Biochemist: The target is a MarR family protein, with this sequence: MECSMTKVEIELFMREFADDYESKEMLRLLGRHPYCRFNLQALADSLGMKPKDLGRTINRLQEKGLVRTFESKDKALYALTENEAWRDLITKTAALDYRQMANLESVP

The starting binder is a 116-residue nanobody: QLQLVESGGGLVQAGGSMRLSCAASGSIIGYVMGWHRQAPGKQRELVAAILGTATKYDDSVKGRFTISRDNTKNTVYLQMNSLKVEDTAVYYCARYRNGDPDLNYWGQGTQVTVSS

In silico complex, binder last:
Amino acid sequence: MECSMTKVEIELFMREFADDYESKEMLRLLGRHPYCRFNLQALADSLGMKPKDLGRTINRLQEKGLVRTFESKDKALYALTENEAWRDLITKTAALDYRQMANLESVP
Amino acid sequence: QLQLVESGGGLVQAGGSMRLSCAASGSIIGYVMGWHRQAPGKQRELVAAILGTATKYDDSVKGRFTISRDNTKNTVYLQMNSLKVEDTAVYYCARYRNGDPDLNYWGQGTQVTVSS
């Protein structure tokens, strides 16, 4: 029994939700830390990006139902969705290295 | 448990068209849905799969078959055009369970027969 997503599932997930670098890296981070809540600076630091460059990606992933936002006092915190199907897909995808992901993109 | 019921199969002449439907008893949102087929004496093979708006097709059906879905009806479709005798098979609908084929849900299948 394979413990990871099939090539078809991974390929379709990447095409639908993570077709750009920022989305891939954010989902990879959240999938590797599925119980963490990040403020914007923590996300930026972990991704090696500036906070101002993450807003579009965060909004897109929220609209798709993959990222949750929590209000804590004056700051927003961001976390992986509670939807079990999405959590399972995202955590399994985050376990792949980028070479595995690149190989899947070349499969018809 | 989740039930998948295929319909729309039957006999069709080569070059014809047919549309298969797969009604699910529960939500298909967040799952890869697929159509597979099995011809006599052959292994079951992927025909098409969909997640959200993203699709994938077997090379033998590209340009002829279209997978689509209606989330409000929990239904997946397979539009089959320019049918060939080689497309004759039992077609099965599946809801994937994240890399575990033993946990996939399968329908009972619907026969598609393409006559020359």

Where do they meet?

Structural biologist: Mainly on two helical stretches of the target. Numbering sequentially along each chain, rather than by an antibody scheme, the binder's CDR2 covers hydrophobic Val8, Leu12, Phe13 and Trp86 and charged Glu11, Arg15 and Glu16. CDR1 touches target Glu9, Leu12 and Ala85, while CDR3 reaches target Glu9, Asp88, Leu89 and Lys92. All structures and changes in binding here are computed, not measured.

Biochemist: Binder Thr55 makes a backbone hydrogen bond to target Arg15, and binder Asn98 bonds to target Glu9, Asp88 and Lys92. Does T55I/N98D compromise binding relative to the start?

Structural biologist: Yes, it is predicted to. No reliable bound arrangement emerges. Aspartate could be repelled by target Glu9 and Asp88, but its effect can't be separated from the isoleucine's.

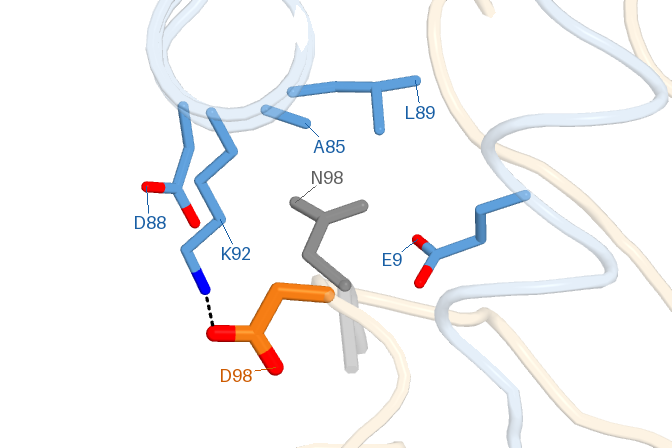
N98D, with the old side chain gray, the new one orange, and target residues including Glu9, Asp88 and Lys92 blue. These views use one predicted model apiece and draw its polar contacts as dashes; only those that persist from model to model count as bonds in the text.

Biochemist: Binder Lys56 touches target Val8 and forms a salt bridge with Glu11. Can you tell me whether changing it along with that asparagine, as K56Y/N98Y, improves or worsens binding?

Structural biologist: Neither; the prediction looks neutral. Binder Tyr56 keeps the Val8 contact without the salt bridge, while Tyr98 lies against target Thr6, Glu9, Ile10, Leu89 and Lys92. New packing may offset the lost interactions. The start remains the best design so far.

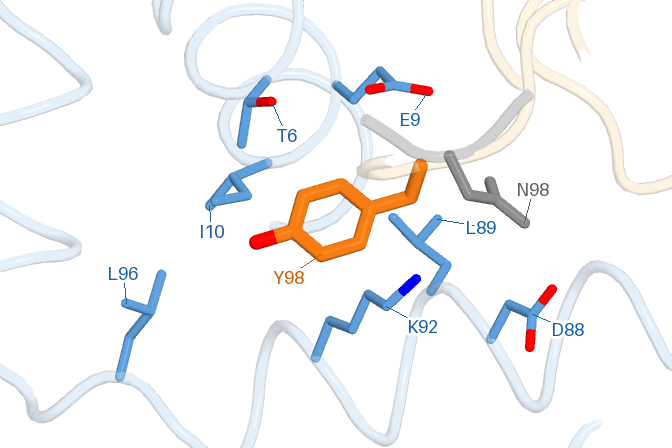
N98Y beside target Thr6, Glu9, Ile10, Leu89 and Lys92.

Biochemist: Binder Arg97 only grazes target Glu9. Does R97V leave binding intact?

Structural biologist: Yes, predicted binding is essentially untouched. Valine finds no lasting contact, suggesting that the position contributes little in this arrangement. The edit isn't kept.

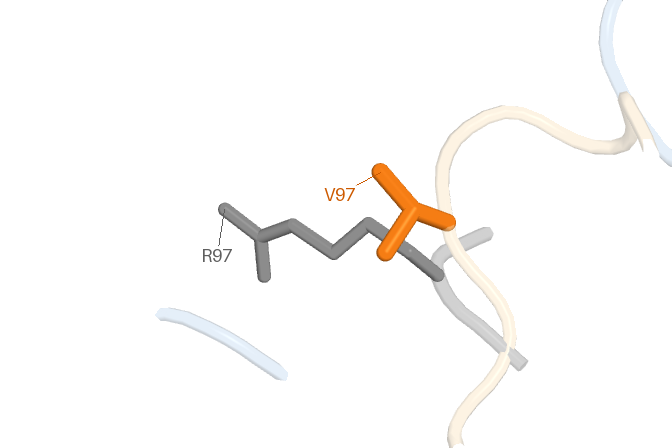
R97V, with no target residue near enough to be drawn.

Biochemist: Evaluate how N98K affects the binder, given the asparagine's bonds to target Glu9, Asp88 and Lys92.

Structural biologist: It probably matches the start in predicted binding, and isn't kept either. Lysine merely brushes target Asp88, and binder Gly99 loses its backbone bond to target Glu9. The contacts don't explain why those losses are tolerated.

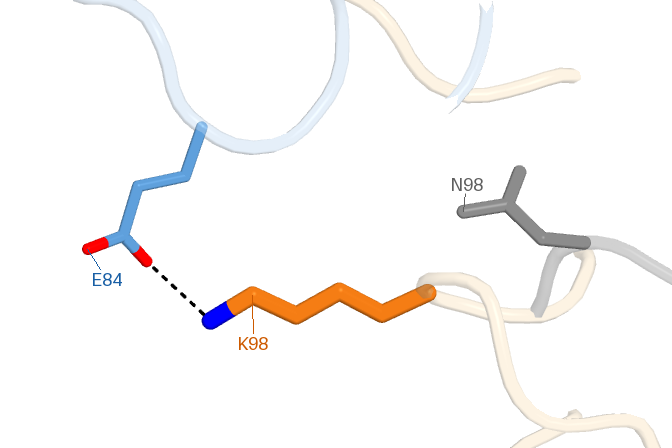
N98K near target Glu84, with the old binder laid onto the new pose.

Biochemist: Binder Gly99 offers just that backbone bond to target Glu9. Should I prioritize G99F when choosing which binders to make?

Structural biologist: Yes; predicted binding rises, making this the best design so far. The ring settles against target Glu9, Ile10, Leu89, Lys92 and Leu96, probably burying nonpolar surface that glycine cannot reach. Elsewhere, binder Ile29 meets target Trp86, framework Leu46 meets target Met5, and binder Arg97 gains a salt bridge with target Glu9.

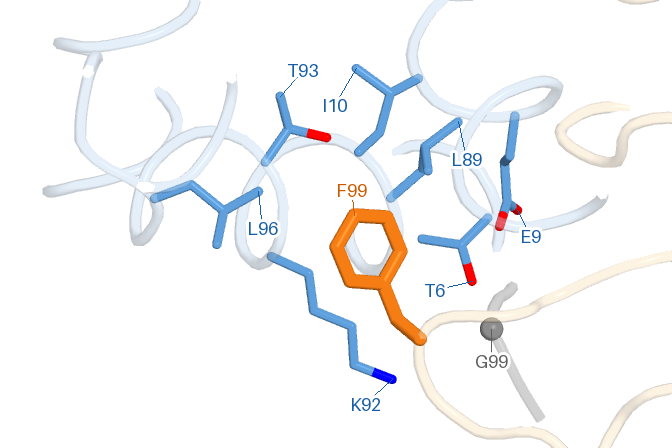
G99F among target Glu9, Ile10, Leu89, Lys92 and Leu96.

Biochemist: Now binder Thr53 hydrogen-bonds to target Glu16, Thr55 bonds to target Arg15, and Tyr96 rests on target Met5. Would adding T53A/T55D/Y96I be preferred for engaging the target?

Structural biologist: Yes, this candidate is predicted to bind better, and all three edits carry forward. The backbone bonds to Glu16 and Arg15 persist, as does the Met5 contact, although Thr53's side-chain bond goes. Binder Phe99 adds a backbone bond to target Glu9 and contact with Thr93. Aspartate may complement Arg15's positive charge, but no single edit can take the credit.

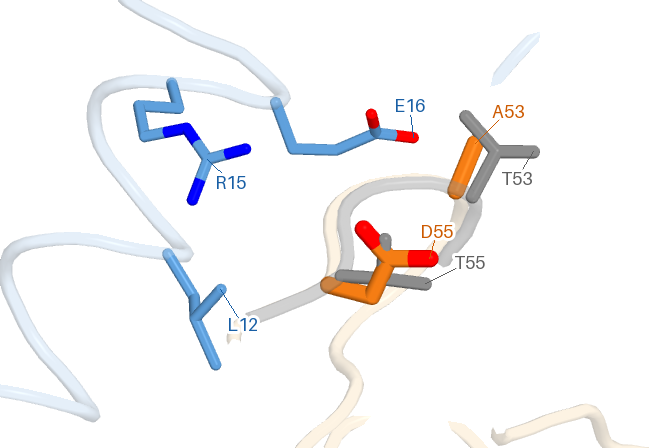
T55D and T53A beside target Leu12, Arg15 and Glu16.

Biochemist: Binder Ala49 skims target Val8 and Leu12, while Leu51 nestles against target Leu12, Phe13 and Trp86. Does A49F/L51F compromise binding relative to the best design so far?

Structural biologist: Yes, severely, according to the prediction, which yields no trustworthy complex. Two added rings may overcrowd a surface that leucine already fits.

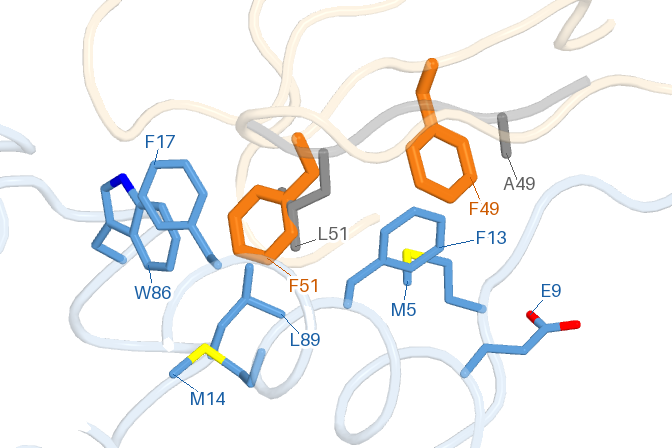
L51F and A49F with target Met5, Phe13, Phe17 and Trp86.

Biochemist: Binder Ile29 leans on target Trp86, and Asp100 scarcely reaches target Lys92. Can you tell me whether I29M/D100W improves or worsens binding?

Structural biologist: It worsens predicted binding greatly. Methionine only brushes target Asn83, Ala85 and Trp86, and tryptophan gains no firmer hold on Lys92. Binder Asn98 also loses the hydrogen bonds it now makes to target Glu2 and Thr6. Looser CDR1 packing, a disturbed CDR3, or both could be responsible.

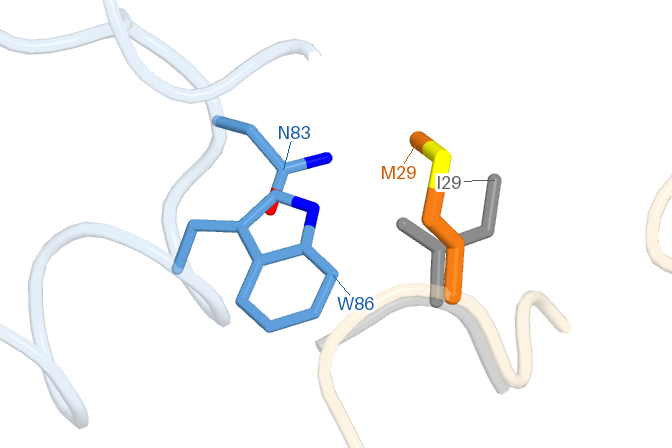
I29M beside target Asn83 and Trp86.

Biochemist: So binder Asn98 now bonds to target Glu2 and Thr6, besides touching Met5 and making a backbone bond to Glu9. Does N98V leave binding intact?

Structural biologist: No, it sharply impairs predicted binding. Valine retains contact with Met5 and Thr6 and the backbone bond, but its side chain cannot hydrogen-bond. Neighboring Phe99 also loses its hold on target Glu9. Since the starting binder tolerates lysine here, I infer that asparagine matters once the loop adopts its present contacts, or that valine's branching distorts the loop.

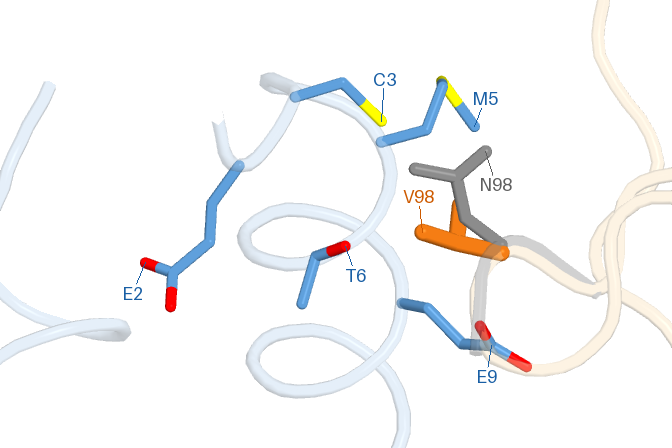
N98V near target Glu2, Met5, Thr6 and Glu9.

Biochemist: Binder Ala54 touches target Glu16, and Phe99 sits among target Ile10, Leu89, Leu96 and their neighbors. Evaluate A54Y/F99Y against the best design so far.

Structural biologist: It is expected to underperform by a wide margin, with no dependable placement on the target. Burying a hydroxyl among those nonpolar side chains could be costly, though the much larger residue at binder position 54 could equally be responsible.

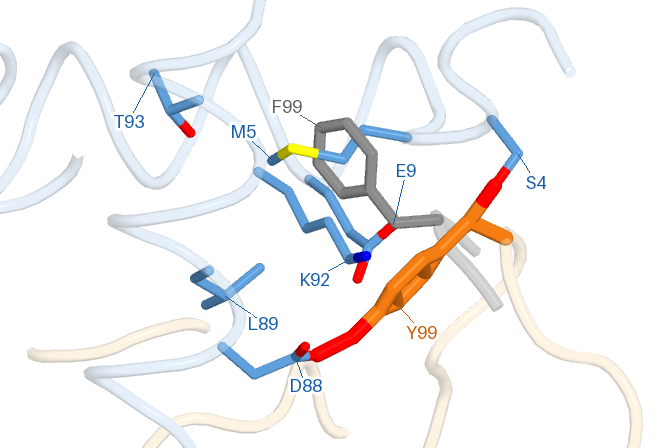
F99Y with target Glu9, Leu89, Lys92 and Thr93.

Biochemist: Binder Asp55 has its backbone bond to target Arg15. Binder Arg97 now pairs with target Glu9 and Asp88, bonds to Ala85's backbone and touches Leu89. Should I prioritize D55N/R97G?

Structural biologist: No, deprioritize it; predicted binding falls. Asparagine preserves the backbone bond, but glycine only grazes target Lys92, and binder Asn98 shifts toward target Leu89 and Lys92. Losing the salt bridges plausibly hurts, even though the arginine is dispensable in the starting binder, where it lacks them. Removing Asp55's charge may also contribute.

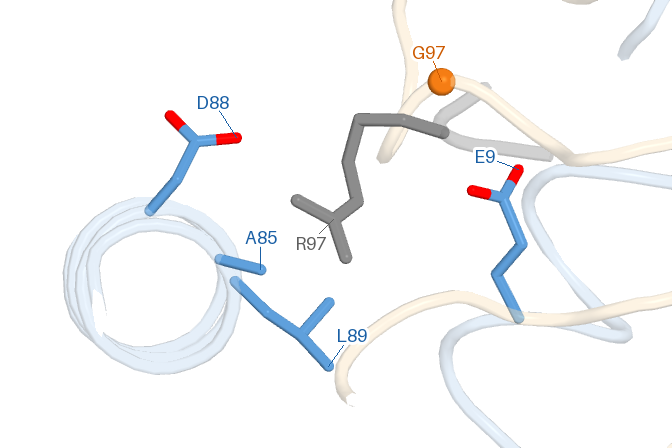
R97G beside target Glu9, Ala85, Asp88 and Leu89.

Biochemist: Binder Gly30 lightly contacts target Ala85, Trp86 and Leu89, Leu51 occupies its hydrophobic patch, and Ala53 has a backbone bond to target Glu16. Would G30F/L51H/A53N be preferred?

Structural biologist: No, the best design so far is predicted to bind far better. This candidate has no convincing docked position. Polar histidine may suit target Leu12, Phe13 and Trp86 poorly, and a ring replacing glycine may not fit, but the edits aren't separated.

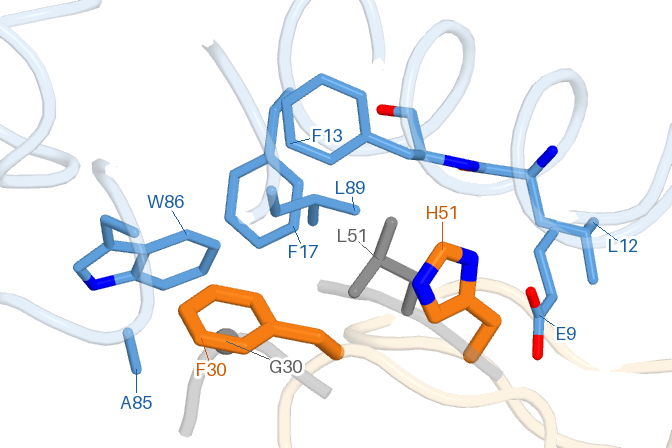
L51H and G30F with target Leu12, Phe13, Ala85, Trp86 and Leu89.

Biochemist: Back to binder Ala54, against target Glu16. Does A54I alone compromise binding?

Structural biologist: Yes, modelled binding weakens. Isoleucine reaches target Arg15 as well as Glu16, yet binder Asn98 loses its bond to target Thr6, and Phe99 loses its backbone bond to target Glu9 and its contact with Thr93. Bulk here may shift the whole binder, which would also fit the candidate containing A54Y.

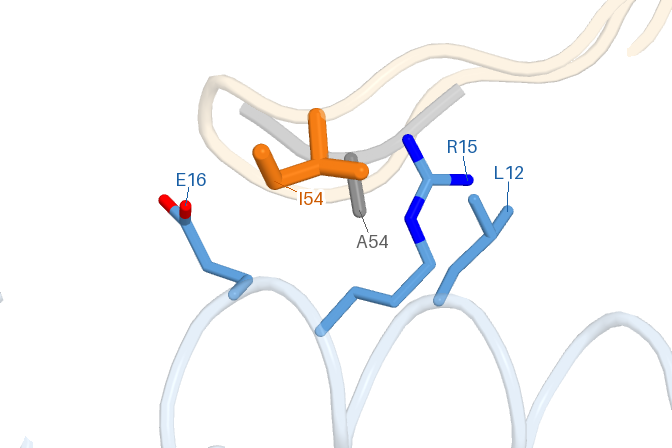
A54I beside target Leu12, Arg15 and Glu16.

Biochemist: Binder Tyr31 rests on target Ala85, Gly52 hardly meets target Glu16, and Arg97 holds its salt bridges. Can you tell me whether Y31F/G52A/R97H improves or worsens binding?

Structural biologist: It worsens it markedly in the prediction, leaving the contacts uncertain. Histidine is shorter than arginine and mostly uncharged, so it probably cannot bridge target Glu9 and Asp88. The other edits can't be judged individually from this.

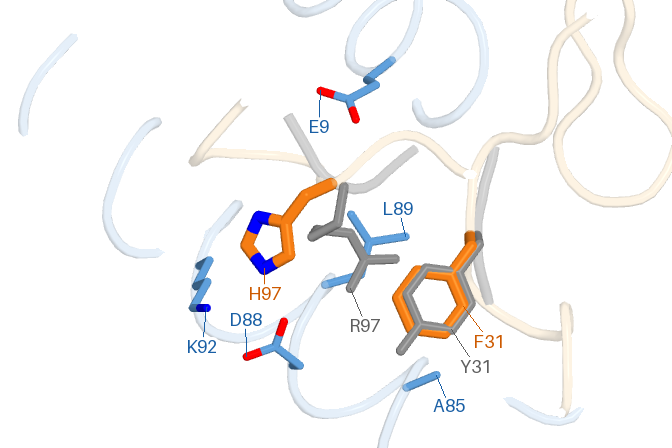
R97H and Y31F near target Glu9, Ala85 and Asp88.

Biochemist: Binder Val32 contacts target Glu9 and Leu12, while Gly30 and Leu51 adjoin target Trp86. Does G30L/V32M/L51F leave binding intact?

Structural biologist: No, predicted binding is badly impaired, and no clear binding mode remains. Every edit adds bulk, so crowding is plausible. Both candidates containing L51F fare poorly, but neither isolates it.

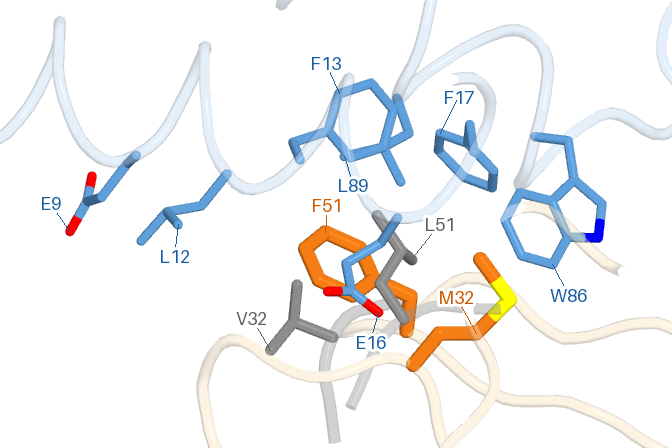
L51F and V32M with target Glu9, Leu12, Phe13 and Trp86.

Biochemist: Binder Gly52 just skirts target Glu16, and Lys56 touches target Val8 while pairing with Glu11. Evaluate how G52A/K56R compares with the best design so far.

Structural biologist: It probably outperforms it in predicted binding, and both edits are kept. Alanine fits against target Glu16 and Trp86, while arginine retains Val8 and the Glu11 salt bridge and also reaches target Leu12. Either or both may help by adding packing while preserving the charge pairing.

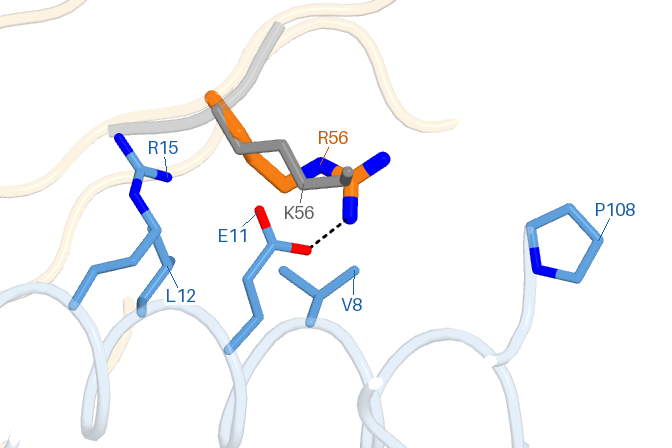
K56R beside target Val8, Glu11, Leu12 and Arg15.

Biochemist: Which design is best overall?

Structural biologist: The one carrying G52A/T53A/T55D/K56R/Y96I/G99F, predicted to bind far better than the start, with a confidently modelled interface: QLQLVESGGGLVQAGGSMRLSCAASGSIIGYVMGWHRQAPGKQRELVAAILAAADRYDDSVKGRFTISRDNTKNTVYLQMNSLKVEDTAVYYCARIRNFDPDLNYWGQGTQVTVSS

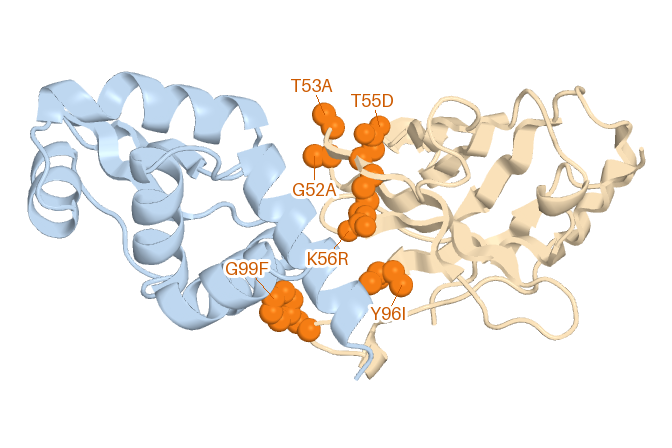
The final complex, with the target pale blue, the binder pale orange and side chains differing from the start as orange spheres.

Biochemist: What does this target want from a binder?

Structural biologist: The predictions favor fitted hydrophobic contacts bordered by complementary charges. The clearest single gain is phenylalanine at binder position 99, against target Ile10, Leu89 and Leu96. With that in place, they favor hydrogen-bonding Asn98 over valine and, less certainly, Arg97 between target Glu9 and Asp88.

In CDR2, they favor Leu51 on target Leu12, Phe13 and Trp86, small alanines at positions 52 to 54, Asp55 near target Arg15, and Arg56 paired with target Glu11. Binder Ile29, Val32, Leu46 and Ile96 supply further nonpolar contacts. Most of these preferences rest on combined edits or modelled contacts alone.

They disfavor extra bulk at binder position 54 and combinations that enlarge positions 30, 32, 49 or 51, or put polar groups at 51 or 99. A larger side chain seems useful only where there is room for it without disturbing CDR3's hold on the target.